Mutating a nanobody against a Streptomyces DUF6415 protein

Target, a DUF6415 family natural product biosynthesis protein from Streptomyces: MSARETDTTAQPDSLTELIEEGLAAAGILPTHHRVDQLDKQLRVEMDRLLPVVQAQADRLNKGTPDWYLQQRVIDSARRTLQDGPGDGLRSAAMQVRELALQCAALARYADLPGDSQ

Starting binder, a nanobody (VHH): EVQLVESGGGLVQPGGSLRLSCAASGRTFSIIYMAWFRQAPGQEREFVAGIDVSGGSTLYADSVRGRFTNSRDNSKNTLYLQMNSLRAEDTAVYYCAALAYDSSLRRFILGLKDYWGQGTLVTVSS

Here is the predicted structure of the unmutated complex.
């Protein structure tokens, strides 16, 4: 539907819709082509978000809860990015869901207030 | 909604051991990571140990490395902290924290939250 395509490609919440579709991929299996698209798009967004969250975390006082929580999310996302797509449609969709979870975690911390110090 | 419940705190002599548990419960959720923090009176909450669910990596604060062991039972969504060779400086309220996605909420940003338990008191005293 045109409205859904417009919502997917436009406006400030296109990242939100990408992540939500990725989270749903293991439930209602998309086509193989769409799984490949989601995988690539999620990795692009994670590559964009990682330096943002890392720069924010680097400005926090080390040893505080906020610092450790953000470092854990960063480290987890980097490890997930090292994994390749799975074989077969279900396995690839499960990897897309994992990418979406990590992307959501990065996006959550990227939206937090900047350096409080 | 995800709930974290800590247990296993108590009074122990220096050199003793305790095992803390943090059980995560709720209807529809996925945990991204879990960690232990602690807060001594008059001090800020500090990191103790954490475990990545997605990456399987364990990290420890320098002050507890070699004495504390973090582990997880994936079948029960339970995080454990085995604390050995306890010292007076380990006295604190220990908190479990998790980053988890609650799929009962409509949008991913509303469904992904940091959760904290109520804490369990560990007192190391001779």
């Amino acid at each position: 539907m045109s409205a859904r395509e417009t919502d997917t490609t436009a406006q400030p919440d296109s990242l939100t819709e990408l992540i939500e579709e990725g989270l749903a991929a293991a439930g209602i299996l998309p086509t193989h082509h769409r799984v490949d698209q989601l995988d690539k798009q999620l990795r692009v967004e994670m590559d964009r978000l990682l330096p943002v969250v890392q720069a924010q975390a680097d400005r926090l006082n080390k040893g505080t809860p906020d610092w450790y929580l953000q470092q854990r999310v960063i480290d987890s996302a980097r490890r997930t990015l090292q994994d390749g797509p799975g074989d077969g449609l279900r396995s690839a969709a499960m990897q897309v869901r994992e990418l979406a979870l990590q992307c959501a975690a990065l996006a959550r911390y990227a939206d937090l207030p900047g350096d409080s110090q | 909604e995800v709930q974290l419940v800590e247990s296993g705190g108590g009074l122990v002599q220096p050199g003793g051991s305790l095992r803390l548990s943090c059980a995560a419960s709720g209807r529809t959720f996925s945990i991204i990571y879990m960690a232990w923090f602690r807060q001594a009176p008059g001090q800020e909450r500090e990191f103790v140990a954490g475990i990545d669910v997605s990456g399987g990596s364990t990290l420890y604060a320098d002050s507890v490395r070699g004495r504390f062991t973090n582990s997880r039972d994936n079948s029960k969504n339970t995080l454990y902290l085995q604390m050995n060779s306890l010292r007076a400086e380990d006295t604190a309220v220990y908190y479990c924290a998790a980053l988890a996605y609650d799929s009962s909420l409509r949008r991913f940003i509303l469904g992904l939250k940091d959760y904290w338990g109520q804490g369990t008191l560990v007192t190391v005293s001779s």

The site is helical. The binder's CDR3 lies against target residues T16 to L23 and A104 to Y109, while CDR1 reaches target L69, V73, R97 and L101. CDR2 meets the target's R72 and R79, and the framework covers its P65 and Y68. Numbering is sequential along each chain and follows no antibody scheme.

All structures and outcomes here are computed predictions, untested by experiment. Each mutant is built on, and compared with, the best design so far, called the working design. Mutations always refer to the binder.

1. What does F108->I in CDR3 do? Result: predicted binding is essentially unchanged, and the starting design stays. Phenylalanine rests against target T16, I19, E20, A104 and A107. Isoleucine keeps I19 and E20, including the backbone hydrogen bond to E20, and adds target L23, while binder I109 picks up T16. The new contacts may make up for the missing ring.

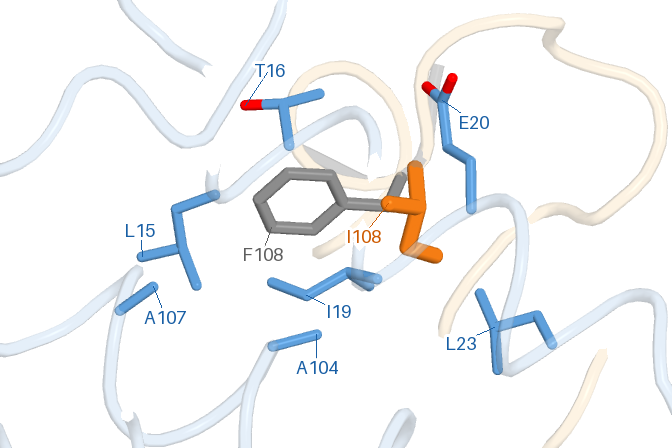
F108->I near target T16, I19, E20 and L23, with the old side chain gray, the new one orange and target residues blue. Here and below, any dashes link polar atoms that lie close in one sampled model; a bond that most other predictions lack is treated as absent in the text.

2. How does Y33->F + L112->I fare? Result: it comes out ahead in the prediction and becomes the working design. In CDR1, losing the hydroxyl removes hydrogen bonds to target Y109 and the L69 backbone, but the ring stays on R72 and V73. In CDR3, I112 holds on to target A104 and R108 while releasing A105. Binder F37 and F108 also lose packing, so the contacts do not explain the gain, and neither mutation can be credited alone.

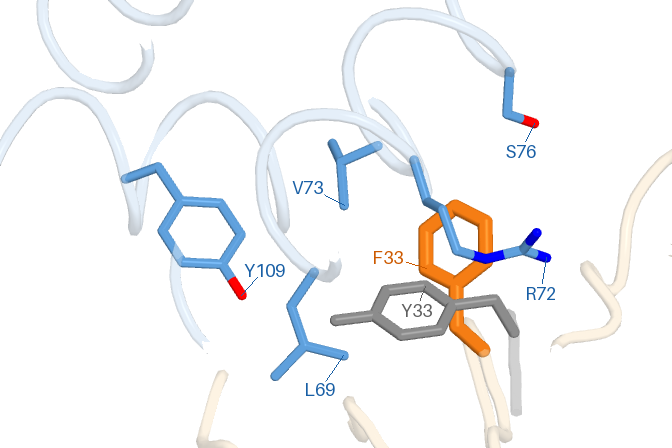
Y33->F among target L69, R72, V73 and Y109.

3. What follows from F108->P? Result: predicted binding is improved, and proline is carried forward. In the working design, F108 no longer has a stable contact with the target, whereas proline settles against target T16, I19 and E20. Its ring restricts the backbone, which may hold CDR3 in a shape that fits this helix.

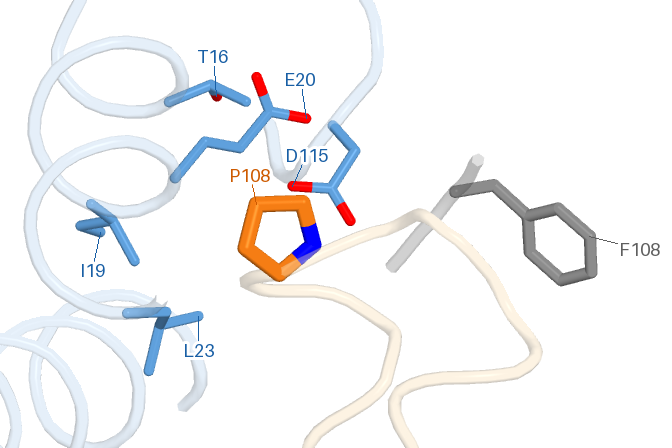
F108->P beside target T16, I19 and E20, with the old binder laid onto the new pose.

4. What is the effect of S30->A + I32->L + S54->W + R107->H? Result: the mutant comes out ahead in the prediction, and all four mutations are kept. In CDR1, A30 gives up a hydrogen bond to target R97 but stays on L101, and L32 sits against L101 where isoleucine only grazed it. In CDR2, W54 reaches target Q102, where serine had no lasting partner, and binder D52 gains a hydrogen bond to target S76. H107 in CDR3 merely brushes target T16. Better packing plausibly helps, though the contributions cannot be separated.

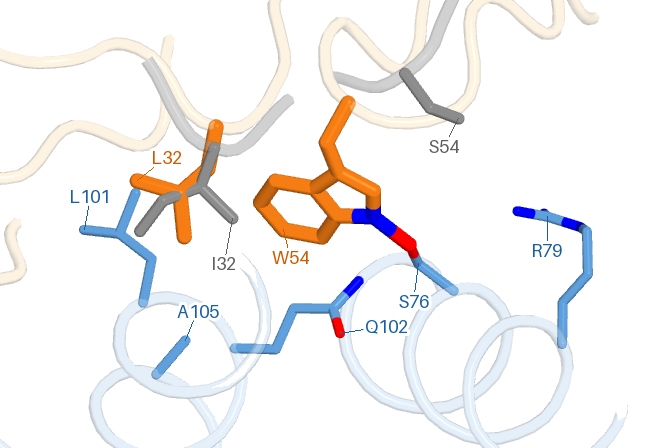
S54->W and I32->L with target S76, R79, L101, Q102 and A105.

5. How does H107->Y + D114->A, both in CDR3, compare? Result: predicted binding is reduced, and the pair is dropped. Tyrosine, like histidine, only skims target T16. Alanine removes a negative charge and most of aspartate's contact with target L69, although binder P108 gains target L23. The loss at 114 is a possible cause, but this mutant does not isolate it.

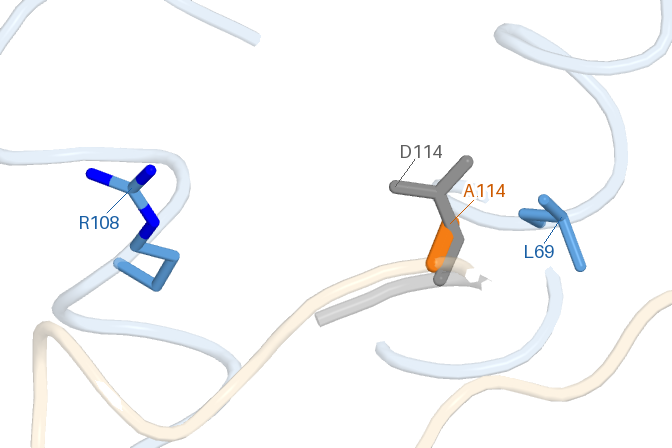
D114->A near target L69 and R108.

6. What happens with L32->H + I109->W? Result: the mutant falls far behind in the prediction and is set aside. Histidine still lies on target L101. In CDR3, tryptophan retains isoleucine's contacts with target I19, A107 and R108, adding L15, T16, A104 and a hydrogen bond to D111. These contacts do not explain the drop. A polar ring may suit L101 poorly, or tryptophan may crowd its surroundings.

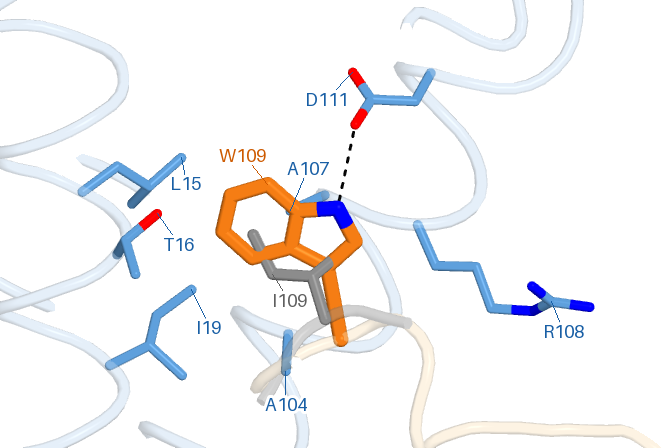
I109->W among target L15, T16, I19, A104, A107, R108 and D111.

7. Does K113->Q in CDR3 make a difference? Result: predicted binding is about the same, so lysine remains. Either side chain makes only glancing contact with target R108. Removing a positive charge near an arginine could ease repulsion, but this position seems too loosely engaged for that to matter.

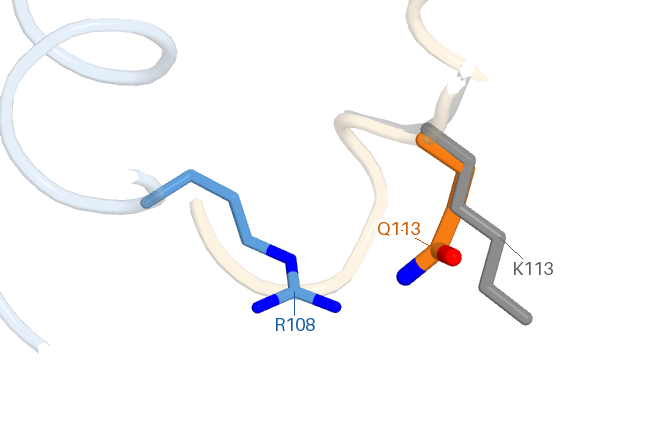
K113->Q beside target R108.

8. Where does D114->F leave the design? Result: it comes out behind in the prediction, and aspartate stays. Both residues lean on target L69, so the ring finds no new partner. In the starting design, D114 forms a salt bridge with target R108, which suggests that a negative charge may be useful here even without a steady pairing.

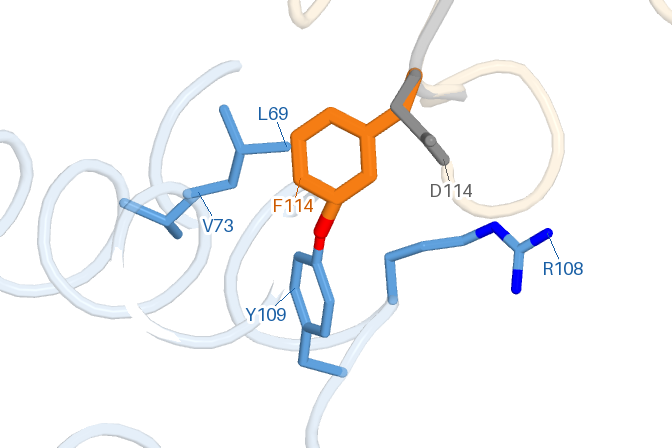
D114->F with target L69, V73, R108 and Y109.

9. What does L59->N do in CDR2? Result: the prediction is roughly level, and leucine is retained. Packing against target R72 gives way to a hydrogen bond with target Y68, while binder D52 loses its bond to target S76. The trade appears even, suggesting that this position accepts either a nonpolar or a polar contact.

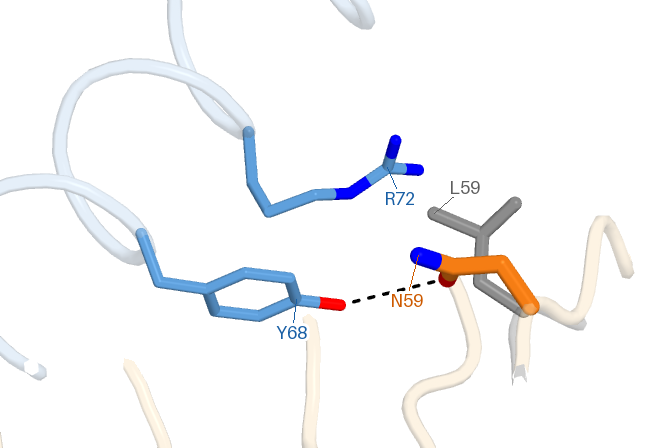
L59->N near target Y68 and R72.

10. How does L99->I + I112->D in CDR3 turn out? Result: predicted binding is greatly reduced, and neither mutation is kept. Binder I112 lies against target A104, A105 and R108, with a backbone hydrogen bond to R108. Aspartate loses all of this and only grazes target P65, D66 and L69. Binder residue 99 moves from light contact with target V73, A105 and Y109 onto L69, and CDR2 contacts shift too. A charge on a nonpolar patch probably disturbs the pose, although L99->I may contribute.

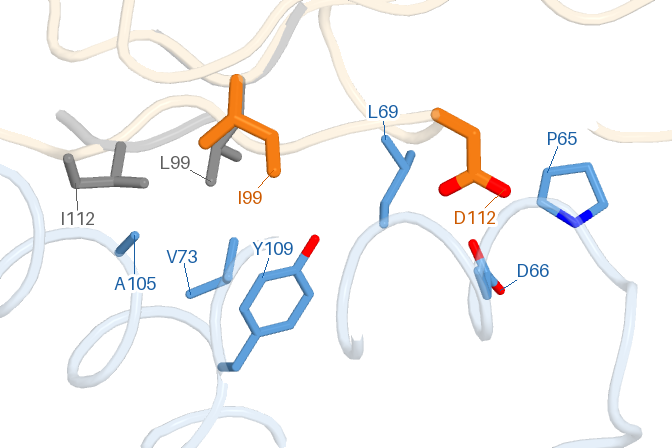
I112->D and L99->I with target P65, D66, L69 and A105, the old binder laid onto the new pose.

11. What comes of G55->D in CDR2? Result: predicted binding is improved, making this the working design. Glycine has no regular partner, while aspartate forms a salt bridge with target R79. Next door, binder W54 moves from target Q102 to Q95. The gain could come from the charge pair, or from replacing a flexible glycine and so steadying the loop.

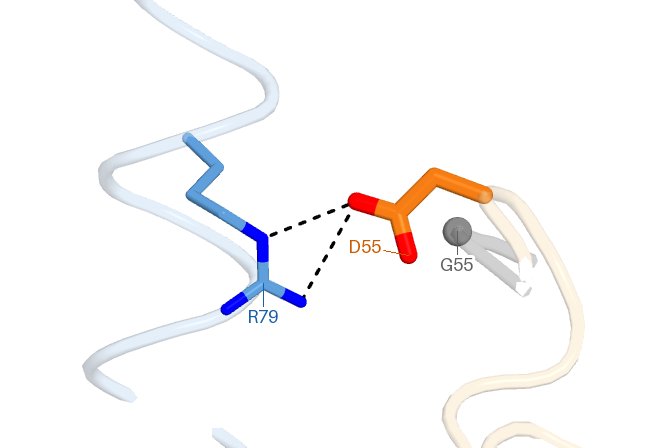
G55->D beside target R79.

12. How does L32->Y fare in CDR1? Result: it comes out behind in the prediction, so leucine stays. Tyrosine keeps target L101, hydrogen bonds to its backbone and reaches A105. Elsewhere, however, binder W54 leaves target Q95, and binder Y101 leaves target L23 and L101. The larger ring seems to gain its local contacts at the expense of the other loops.

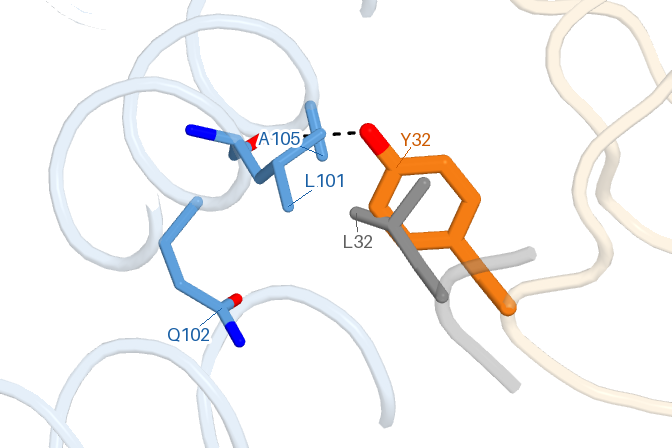
L32->Y near target L101, Q102 and A105.

13. What is the effect of P108->M? Result: predicted binding is reduced, and proline remains. Methionine fails to hold proline's contacts with target T16, I19 and E20, and a salt bridge gained between binder D114 and target R108 does not compensate. Hydrophobicity alone is apparently not enough here; proline's compact, rigid shape may be what counts.

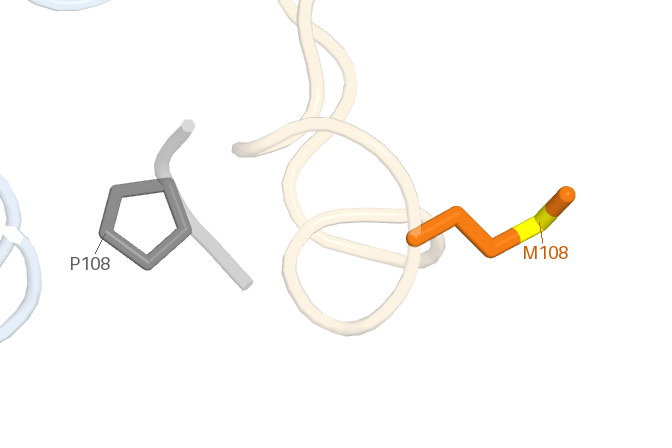
P108->M with the old binder laid onto the new pose and no target residue close enough to draw.

14. What happens with L32->W? Result: the mutant lands far behind in the prediction and is discarded. Tryptophan keeps target L101 and adds A105 and a hydrogen bond to Q102. As with tyrosine, binder W54 loses target Q95 and framework F47 meets target G63, hinting that a bulky ring shifts the whole binder. The contacts alone do not account for the size of the drop.

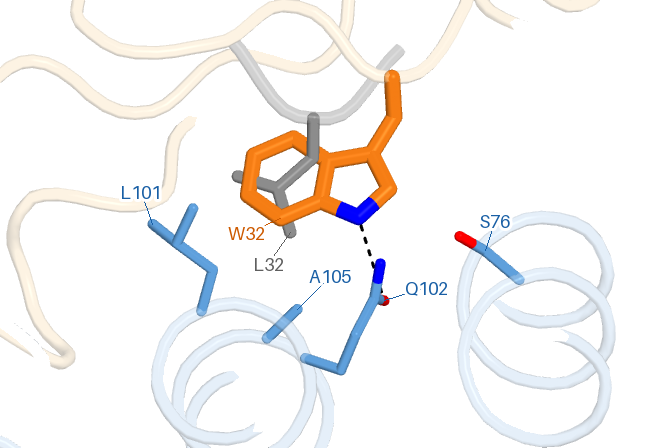
L32->W among target S76, L101, Q102 and A105.

15. How does D55->Q compare? Result: predicted binding is effectively unchanged, and aspartate is kept. Glutamine lies along target R79 and hydrogen bonds to target T80 and D83, while the salt bridges from binder positions 52 and 55 to R79 disappear. Neutral polar contacts can apparently stand in for charge pairing here.

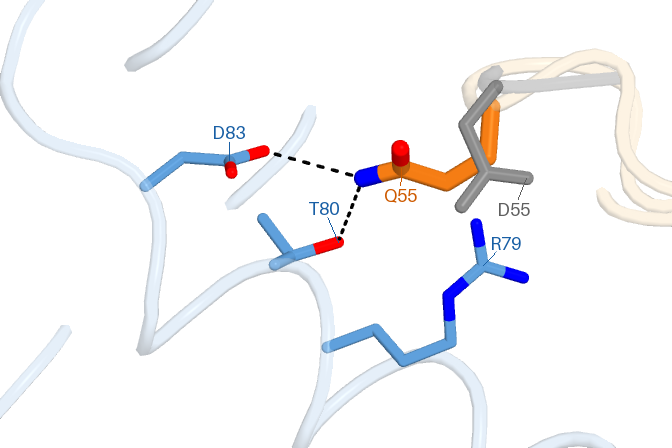
D55->Q with target R79, T80 and D83.

16. What does D114->E do? Result: the two designs come out about even in the prediction, so D114 stays. Glutamate preserves the contact with target L69 and adds a hydrogen bond to target Y109, but approaches the like-charged target D66, and binder W54 loses target Q95. These effects may cancel. Set beside the alanine and phenylalanine mutants, this fits a preference for an acid.

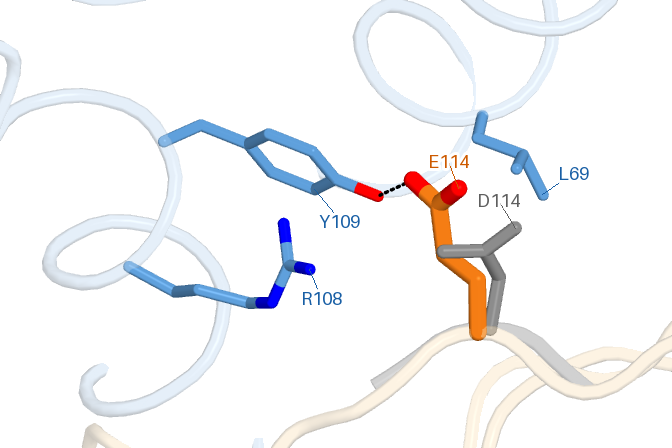
D114->E near target L69, R108 and Y109.

17. What follows from I109->W alone? Result: predicted binding hardly moves, and isoleucine is retained. Tryptophan extends beyond target I19, A107 and R108 to the target's L15, T16, A104 and L112, hydrogen bonding to that last residue's backbone. The wider footprint brings no clear benefit. Its tolerance points to L32->H as the likely problem in mutant 6, although the working design has since gained D55.

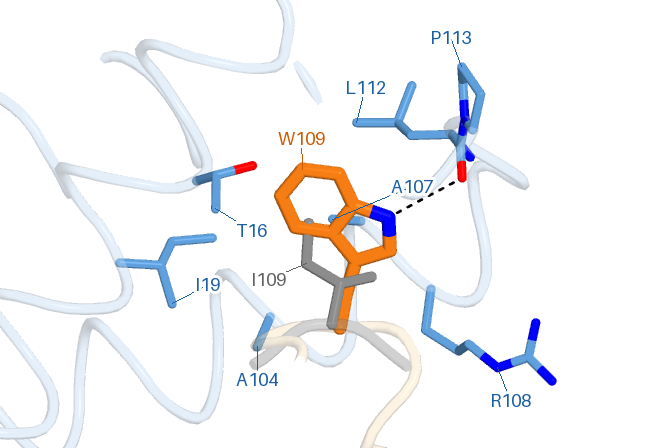
I109->W among target T16, I19, A104, A107, R108 and L112.

18. How does D55->S turn out? Result: predicted binding is about unchanged, and the working design stands. Serine gives up the salt bridge and only just reaches target R79. Since aspartate, glutamine and serine perform alike, the gain in mutant 11 may owe more to replacing glycine than to adding a charge.

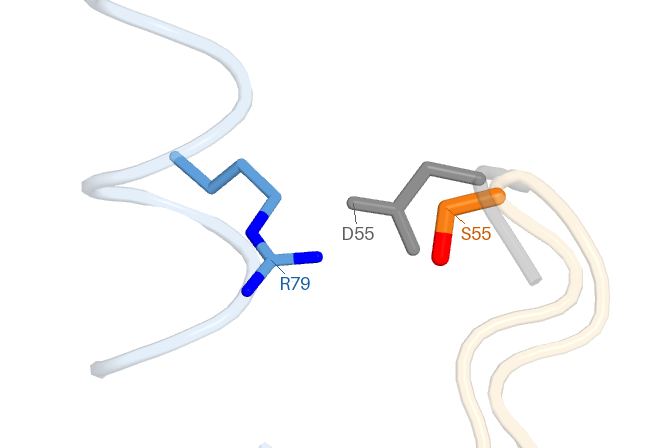
D55->S beside target R79.

The best design overall is mutant 11, which comes out far ahead of the start in the prediction and has a confidently modelled interface. It carries S30->A + I32->L + Y33->F + S54->W + G55->D + R107->H + F108->P + L112->I.

Final sequence: EVQLVESGGGLVQPGGSLRLSCAASGRTFAILFMAWFRQAPGQEREFVAGIDVWDGSTLYADSVRGRFTNSRDNSKNTLYLQMNSLRAEDTAVYYCAALAYDSSLRHPILGIKDYWGQGTLVTVSS

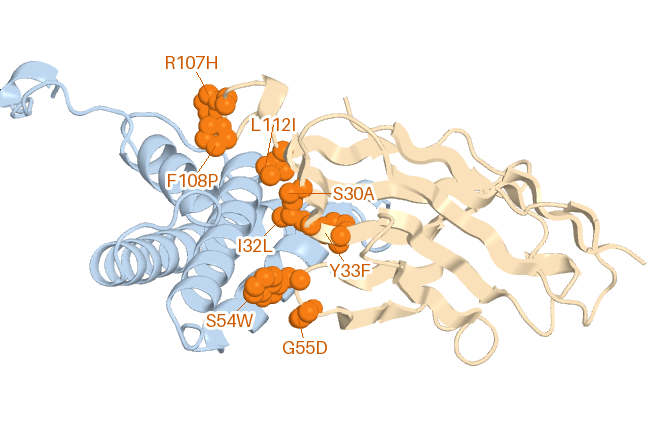
The whole final complex, with the target pale blue, the binder pale orange and side chains that differ from the start as orange spheres.

What does this target want from a binder? In CDR3, the predictions favor nonpolar side chains fitted against the helices: proline at 108 on target T16, I19 and E20, isoleucine or tryptophan at 109 on target I19, A107 and R108, and an aliphatic residue at 112 on target A104, A105 and R108. Binder Y101 spans target L23 and L101, and an acid is preferred at binder position 114.

In CDR1, they favor leucine at 32 on target L101, in a design that also places A30 there and F33 on target L69, R72 and V73. In CDR2, the favored arrangement pairs D52 with target R72 and R79, lays W54 on target Q95 and E98, and has a polar residue, not necessarily charged, at 55. Framework F37, R45, F47 and W116 cover target P65 and Y68, though no mutant tests them.

The predictions argue against large rings, and probably histidine, at binder position 32, glycine at 55, methionine at 108, nonpolar residues at 114, and probably a negative charge at 112. They do not reliably reward extra contacts at one position, so each mutation is best judged by what happens across the whole interface.